A binder for this bacterial Nudix hydrolase domain-containing protein must cover a surface built largely of β-strands, where aliphatic and aromatic side chains lie among polar and charged ones. The chemical problem is to shield the nonpolar groups from water without leaving the polar groups short of partners.

Target sequence: MPAVLVYARRSGRVLMIHRDARDQASDYHSGKWNGLGGKCEPDESPRQTAKRELREESGLDLAEESFRPLGVLQFPNFKAHKSEDWLAFVFTVDVPDAAQVLGGPEGSLHWIPDSDVPSLALWKGDALFLPYVLAQRPFIGTIWYEGEEVSRHWIQVLS

Starting binder, a helical miniprotein of 90 residues: GSSSSDDDEEAMKKFLRALRKTADDVKGRGPDTAKARRGRRHLIRMLIMAAELLLEAVEESGSSSSSSSSIASSLRDLLRELEEMLRRSQ

This is the structural model for those sequences.
Amino acid sequence: MPAVLVYARRSGRVLMIHRDARDQASDYHSGKWNGLGGKCEPDESPRQTAKRELREESGLDLAEESFRPLGVLQFPNFKAHKSEDWLAFVFTVDVPDAAQVLGGPEGSLHWIPDSDVPSLALWKGDALFLPYVLAQRPFIGTIWYEGEEVSRHWIQVLS
Amino acid sequence: GSSSSDDDEEAMKKFLRALRKTADDVKGRGPDTAKARRGRRHLIRMLIMAAELLLEAVEESGSSSSSSSSIASSLRDLLRELEEMLRRSQ
């Protein structure tokens, strides 16, 4: 399953979404902070997907060429009930100061200082690669989830 | 690899399988629009980048095992296939 992760950046801050517990009847809840992203549509490149997902989730409509690929992450059996392996392309994008951000009903959007990101309640796998995103260092890796826990990982940063 | 060579090698094999599967999915017919053809070329280029990164990782870790040599050989085959796919997508 091709997918993207998008980290929009502005003035030493990164755009993060905070999922609230609006619908506790749902079996999926969080207090976690995430990057933006999603599945690629059949007619989209990863860069086109990154542009679409950012616009849909934040209202930011940036030129496709401004989305910079930074890394590739494999998530084996990510949807275990579907036997789905995911391949996520990680992008960063620089956002103009004047751009407005519009959150959706599933969470709120926040510009988090790079220095504060490690103290957020992150998914365990995100904590493993986010330092390379913040440092703008290319990387490749595999993250095995079992539920909310990382059972194994392999990440290599490139020189 | 540094800490556990068997675990690292297994991770590399799984990554190679994911790249191969994604490449095979791209070979399948999608919509034949200009946007879709451009999107497939971009995906092929990103798969080439991912395969090159993985090959670099394998070669940095693997002077010692026949399994590492086999992974590297398979990645070179995949890269050749992806480059052919890119050429044909013009």

Helices 1 and 2 of the binder form the starting interface. All structures and effects described here are predictions from a model, and none has been checked by experiment. Each mutant is built on, and compared with, the best design so far, called the reference. Mutations are always in the binder.

## Mutant 1: F15→W

By the model's reckoning, the F15→W mutant is a weaker binder than the reference. Binder F15, in helix 1, nestles among target V72, Q74, L87, I140 and G141 and makes a backbone hydrogen bond to Q74. The tryptophan cannot be placed reliably, so its contacts are unknown. Its indole may be too large for a site that accepts a phenyl ring. F15 stays.

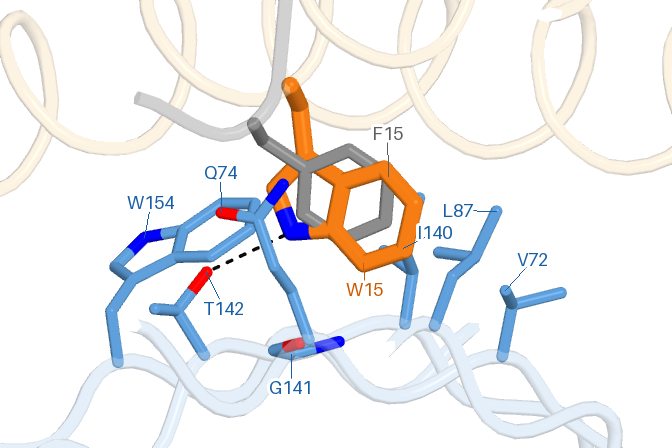
F15→W, with the old side chain in gray, the new one in orange, and target residues including V72, Q74, L87 and I140 in blue. Throughout, dashed lines are the polar contacts of just the one model drawn; the text follows the consensus of the predictions, so the two can differ.

## Mutant 2: A18→L

It seems that A18→L, when placed in the reference, is favorable to predicted binding. Alanine at this helix 1 position reaches only target Q74, whereas leucine also reaches D85 and L87. Binder F15, L19 and E56 gain contacts with target L73, L87 and L158, respectively, while binder K14 and F15 lose their backbone hydrogen bonds to Q74. The extra buried surface probably outweighs those bonds. This mutant becomes the reference.

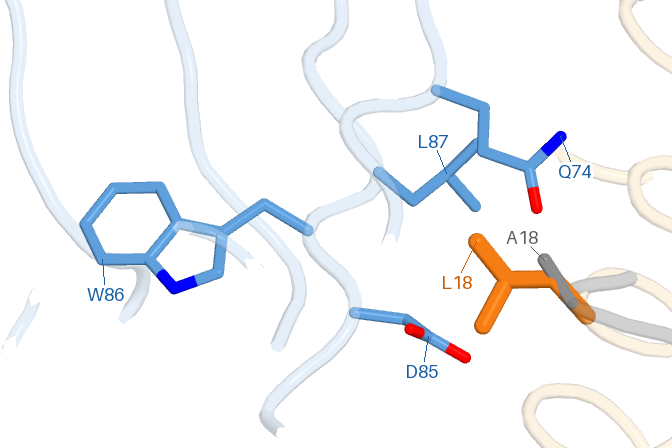
A18→L beside target Q74, D85, W86 and L87.

## Mutant 3: L53→I

If L53→I is tested, it should come out behind the reference. Both isomers, in helix 2, touch target I140 and L158, and the only contact lost is between binder E56 and L158, so the contacts explain little. Isoleucine branches at the β-carbon, which suits a helix less well and may put bulk in an awkward place. The mutation is dropped.

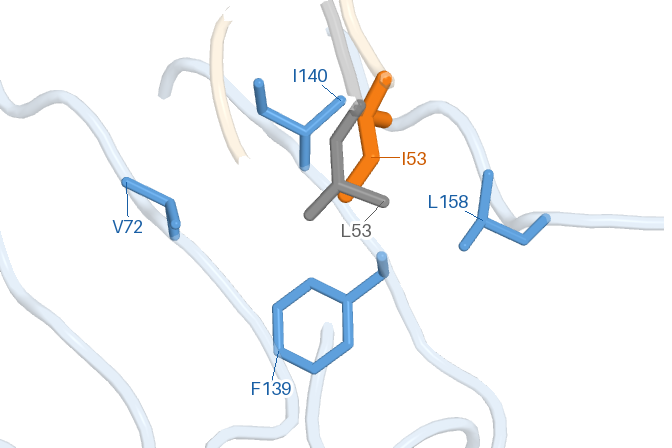
L53→I with target V72, F139, I140 and L158.

## Mutant 4: L53→M

Think of L53→M as a large upgrade to predicted binding. Methionine keeps leucine's contacts with target I140 and L158 and adds V72 and F139. Leucine, isoleucine and methionine are all nonpolar and similar in volume, so shape is the likely distinction: a longer, unbranched chain can bend into space that the branched ones miss. M53 joins L18 in the reference.

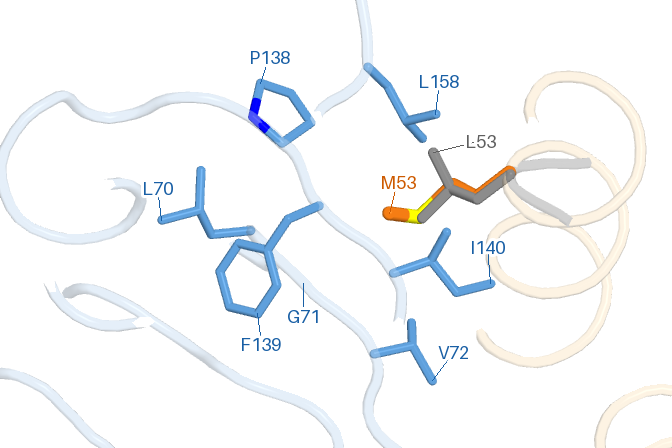
L53→M among target residues including V72, F139, I140 and L158.

## Mutant 5: A11→G/E56→D

The model rates the A11→G/E56→D mutant about as good a binder as the reference. In helix 1, binder A11 rests against target W144 and W154; glycine gives up both and makes a backbone hydrogen bond to target T142. In helix 2, shortening E56 removes its contact with target L158. Meanwhile binder S3, D7 and E10 gain contacts with target H153, R152 and W144, respectively. Gains and losses may cancel, and neither mutation is kept.

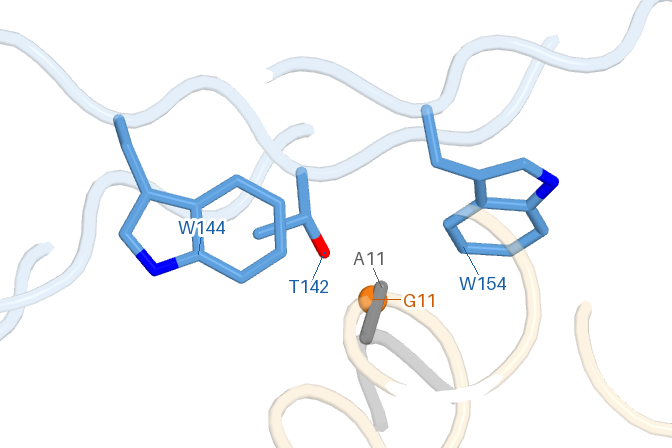
A11→G facing target T142, W144 and W154.

## Mutant 6: E56→Q

Placed in the reference, E56→Q seems inconsequential for predicted binding. Glutamine lies against target L158 as glutamate does, suggesting that the charge matters little. Binder E60 shifts its hydrogen bond from target Q156 to S159, and binder M53 loses touch with target I140, at no evident net cost. The reference is unchanged.

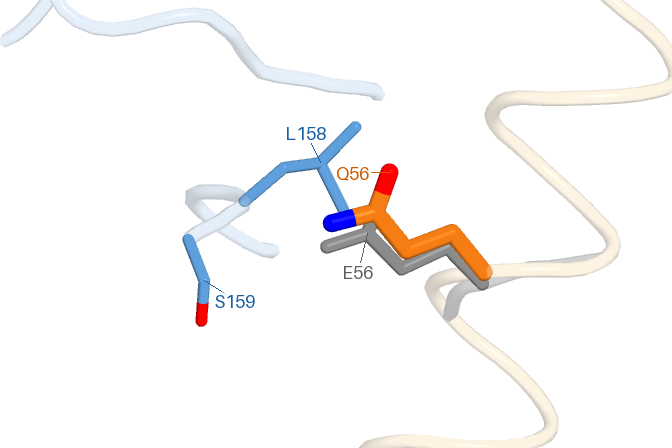
E56→Q next to target L158 and S159.

## Mutant 7: L18→I/E56→D

Put to the test, L18→I/E56→D should come out far behind the reference. Isoleucine keeps target Q74 and D85 but loses L87, the nonpolar partner that leucine reaches. Aspartate only grazes target L158, against which glutamate rests. Since E56→D also occurs in the neutral mutant 5, suspicion falls on position 18, but neither mutation is made alone and the cause remains uncertain. Both are discarded.

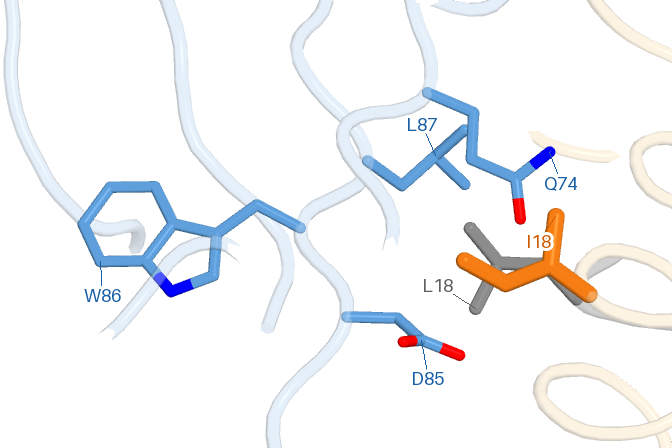
L18→I beside target Q74, D85, W86 and L87.

## Mutant 8: T22→H

Regard T22→H as a downgrade to modelled binding. Threonine, in helix 1, lies just within reach of target L87, while histidine meets target P2 instead. Binder L19 loses target L87, and binder F15 loses target L73 and G141, although binder D7 gains packing against target R152. The bulkier ring plausibly nudges helix 1 out of its seat, so that one new contact costs several established ones. T22 stays.

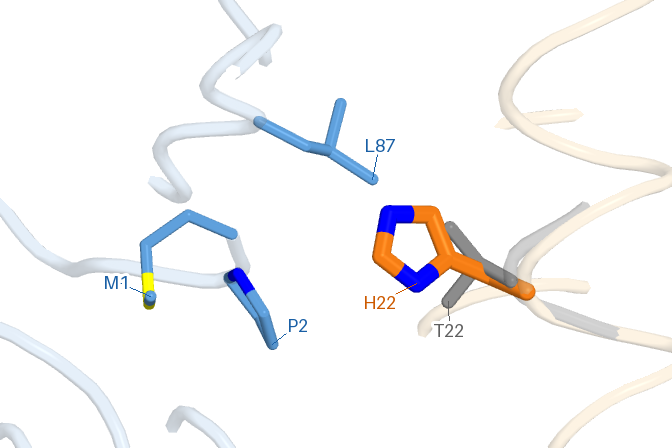
T22→H with target M1, P2 and L87.

## Mutant 9: E60→Q

By the model's estimate, the E60→Q mutant binds about as well as the reference. Acid and amide both hydrogen-bond to target Q156 from helix 2, and binder E56 gains a hydrogen bond to target S159. A neutral partner such as Q156 needs no countercharge, which may explain the indifference. The reference keeps E60.

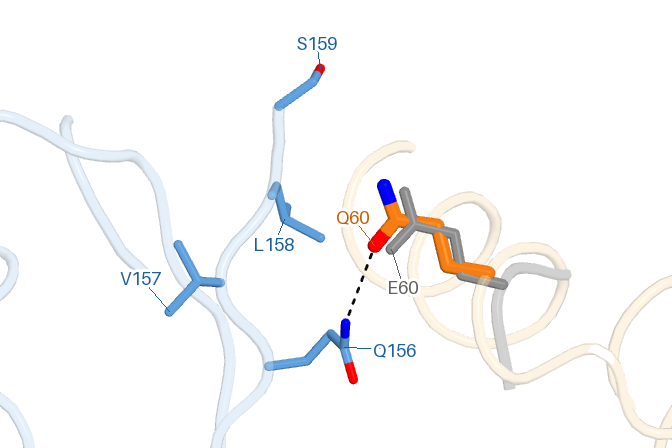
E60→Q near target Q156, V157, L158 and S159.

## Mutant 10: M46→K

It appears that M46→K is strongly unfavorable to predicted binding. Binder M46, in helix 2, sits on a nonpolar patch formed by target P46, F89 and F91. Lysine keeps the first two, loses F91, touches target P2 and C40, and hydrogen-bonds to the backbone of target E44. Binder H42 gains contacts along target D43 to S45, but binder A11 loses target W144 and binder F15 loses target L73 and G141.

Burying an ammonium group is costly, so lysine probably turns toward polar partners and disturbs the whole pose. M46 is retained.

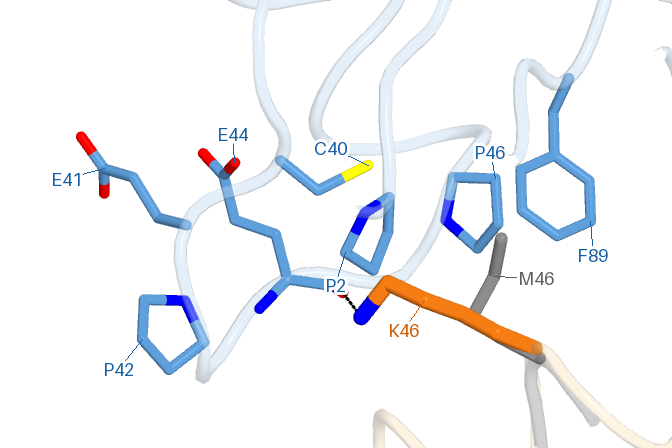
M46→K, with the old binder laid onto the new pose, near target residues including P2, C40, E44, P46 and F89.

## Mutant 11: R38→Y/G39→A

If R38→Y/G39→A is tested, it should come out ahead of the reference. In helix 2, R38 has no lasting partner and G39 only brushes target S45 and Q48. Tyrosine lies against Q48 and hydrogen-bonds to target E64, while alanine meets target loop residues D43 and E44. Binder K35 also gains a salt bridge to D43.

The benefit may come from engaging this polar rim, and alanine may also steady the helix, but the two mutations cannot be credited separately. Both enter the reference.

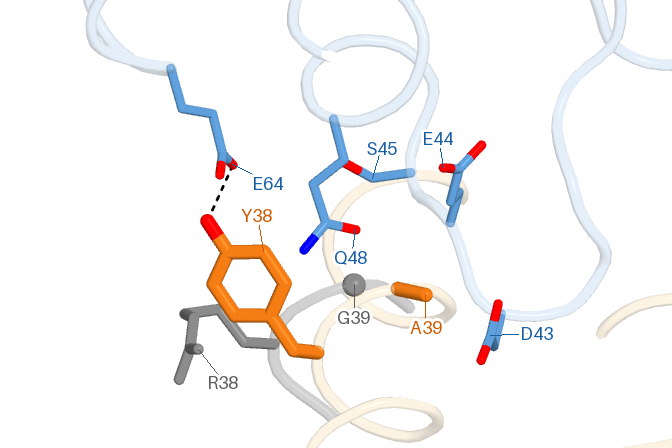
R38→Y/G39→A with target D43, E44, S45, Q48 and E64.

## Mutant 12: D8→N/M12→Q

Think of D8→N/M12→Q as neutral for predicted binding. Both helix 1 positions touch target W154 before and after the change. This part of the indole apparently accepts amide side chains as neighbors about as readily as the original pair. Neither mutation is carried forward.

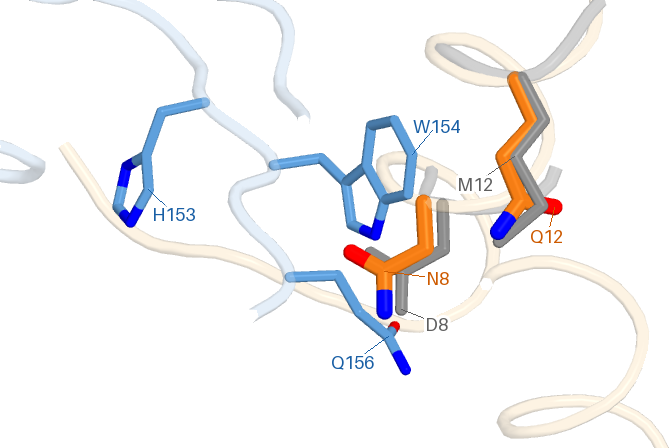
D8→N/M12→Q beside target H153, W154 and Q156.

## Mutant 13: L43→F

As the model sees it, the L43→F mutant is about as good a binder as the reference. Leucine, in helix 2, touches target P46 and F89, and phenylalanine adds P2 and S45. However, binder K35 loses its salt bridge to target D43, and binder K14 trades target W144 for Q74. The larger ring seems to redistribute contacts without a net gain, and L43 stays.

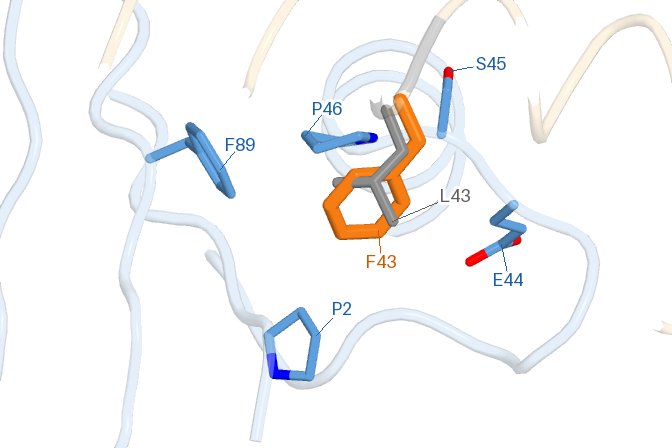
L43→F among target P2, E44, S45, P46 and F89.

## Mutant 14: K14→S

It seems that K14→S makes little difference to computed binding. Lysine stretches from helix 1 along target P76 and W144. Serine gives up that packing but hydrogen-bonds to target Q74 through both side chain and backbone, and binder F15 regains its backbone bond to Q74. The exchange looks roughly even, and K14 remains.

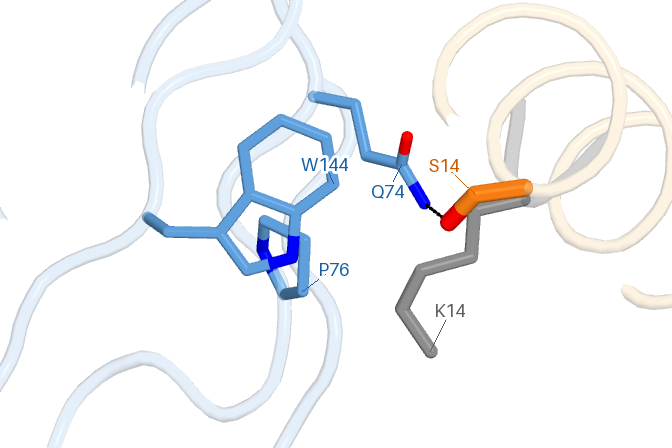
K14→S with target Q74, P76 and W144.

## Mutant 15: S73→A

In a test, S73→A should finish level with the reference. This position lies in binder helix 3, where neither serine nor alanine makes a sustained contact with the target. Alanine generally favors helices, but no benefit shows here, and the mutation is not kept.

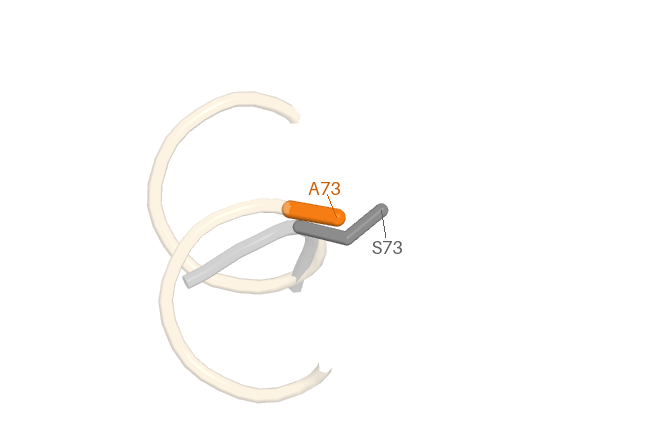
S73→A, with no target residue close enough to be drawn.

## Mutant 16: M12→Q

Consider M12→Q a neutral mutation for modelled binding. Glutamine touches target W154 as methionine does, although binder M53 loses its contact with target I140. This agrees with mutant 12 and suggests that D8→N is not masking a large effect there. The reference keeps M12.

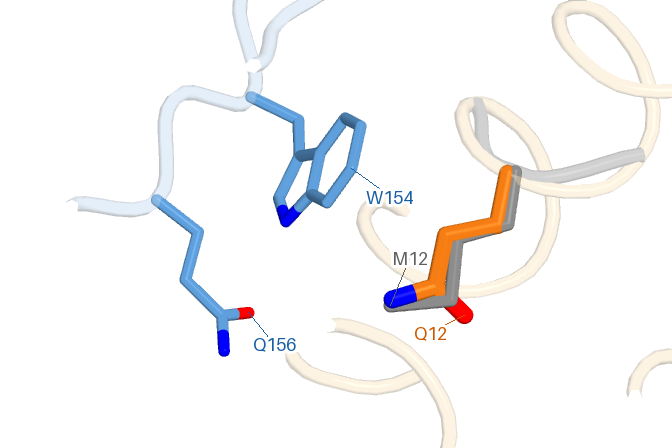
M12→Q beside target W154 and Q156.

## Mutant 17: A57→V

By the model's reckoning, the A57→V mutant binds more weakly than the reference. Alanine, in helix 2, fits against target W154 and Q156, and valine adds L158. Yet binder A11 loses target W144, and binder E60 loses its hydrogen bond to Q156. Each of those contacts also disappears in a neutral mutant, so they are an incomplete explanation. A β-branched side chain may crowd a spot where the helix runs close to the target. A57 stays.

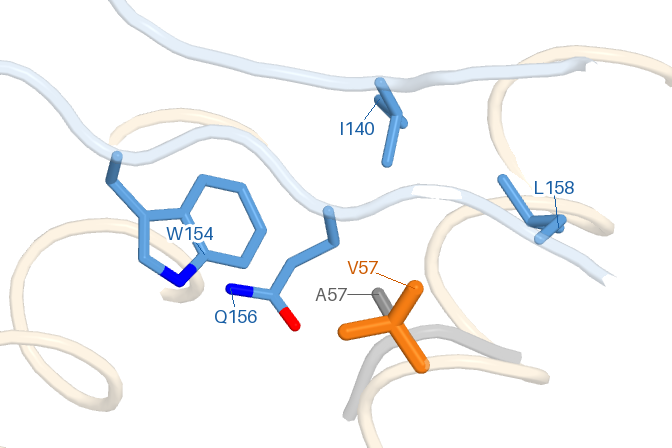
A57→V among target I140, W154, Q156 and L158.

## Mutant 18: K14→S/E56→Q

Placed in the reference, K14→S/E56→Q appears inconsequential for predicted binding. Serine again exchanges target P76 and W144 for hydrogen bonds to Q74, and the backbone bond from binder F15 returns. Glutamine keeps target L158 and, like the glutamate it replaces, bonds to target S159, now through that residue's backbone. Binder E60 moves from target Q156 to the same backbone, binder M49 gains target F89, and binder M53 loses target I140. Two mutations that are neutral separately remain so together, and neither is adopted.

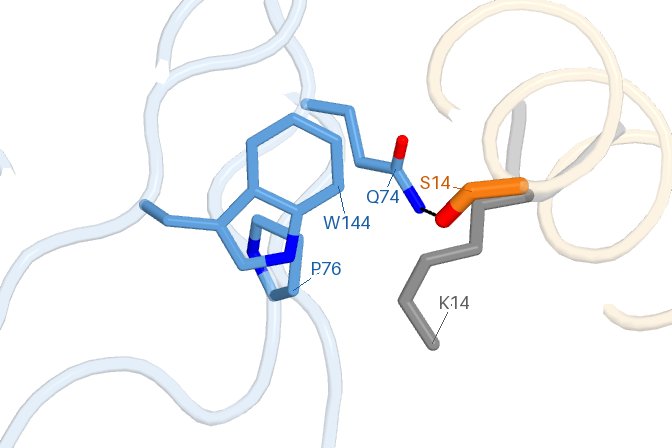
K14→S in the double mutant, with target Q74, P76 and W144.

## What the target asks of a binder

The best design is mutant 11, which carries A18→L/R38→Y/G39→A/L53→M. It is predicted to bind far better than the starting design, and its interface is modelled with confidence.

Final sequence: GSSSSDDDEEAMKKFLRLLRKTADDVKGRGPDTAKARYARRHLIRMLIMAAEMLLEAVEESGSSSSSSSSIASSLRDLLRELEEMLRRSQ

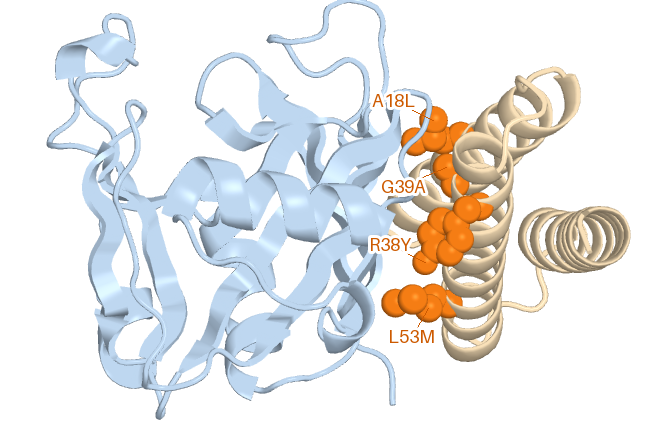
The whole final complex, with the target in pale blue, the binder in pale orange, and side chains that differ from the start as orange spheres.

The predictions favor a nonpolar core of well-matched shapes. On binder helix 1, that means phenylalanine at 15, among target V72, L87 and I140, and leucine at 18, reaching target L87. On helix 2, it means methionine at 46, over target F89 and F91, and methionine at 53, spanning target V72 to L158, with a small alanine at 57 against target W154. At the polar rim, the model favors binder Y38 and A39 as a pair, accompanied by a salt bridge from binder K35 to target D43.

Binder positions 8, 12, 14, 43, 56 and 60 accept at least some substitution with little predicted effect. The changes to avoid, by the same predictions, are a positive charge at 46, bulkier rings at 15 or 22, and β-branching at 53, 57 and possibly 18. Added contacts alone do not guarantee a gain: the model favors side chains that extend the interface while leaving its nonpolar core seated.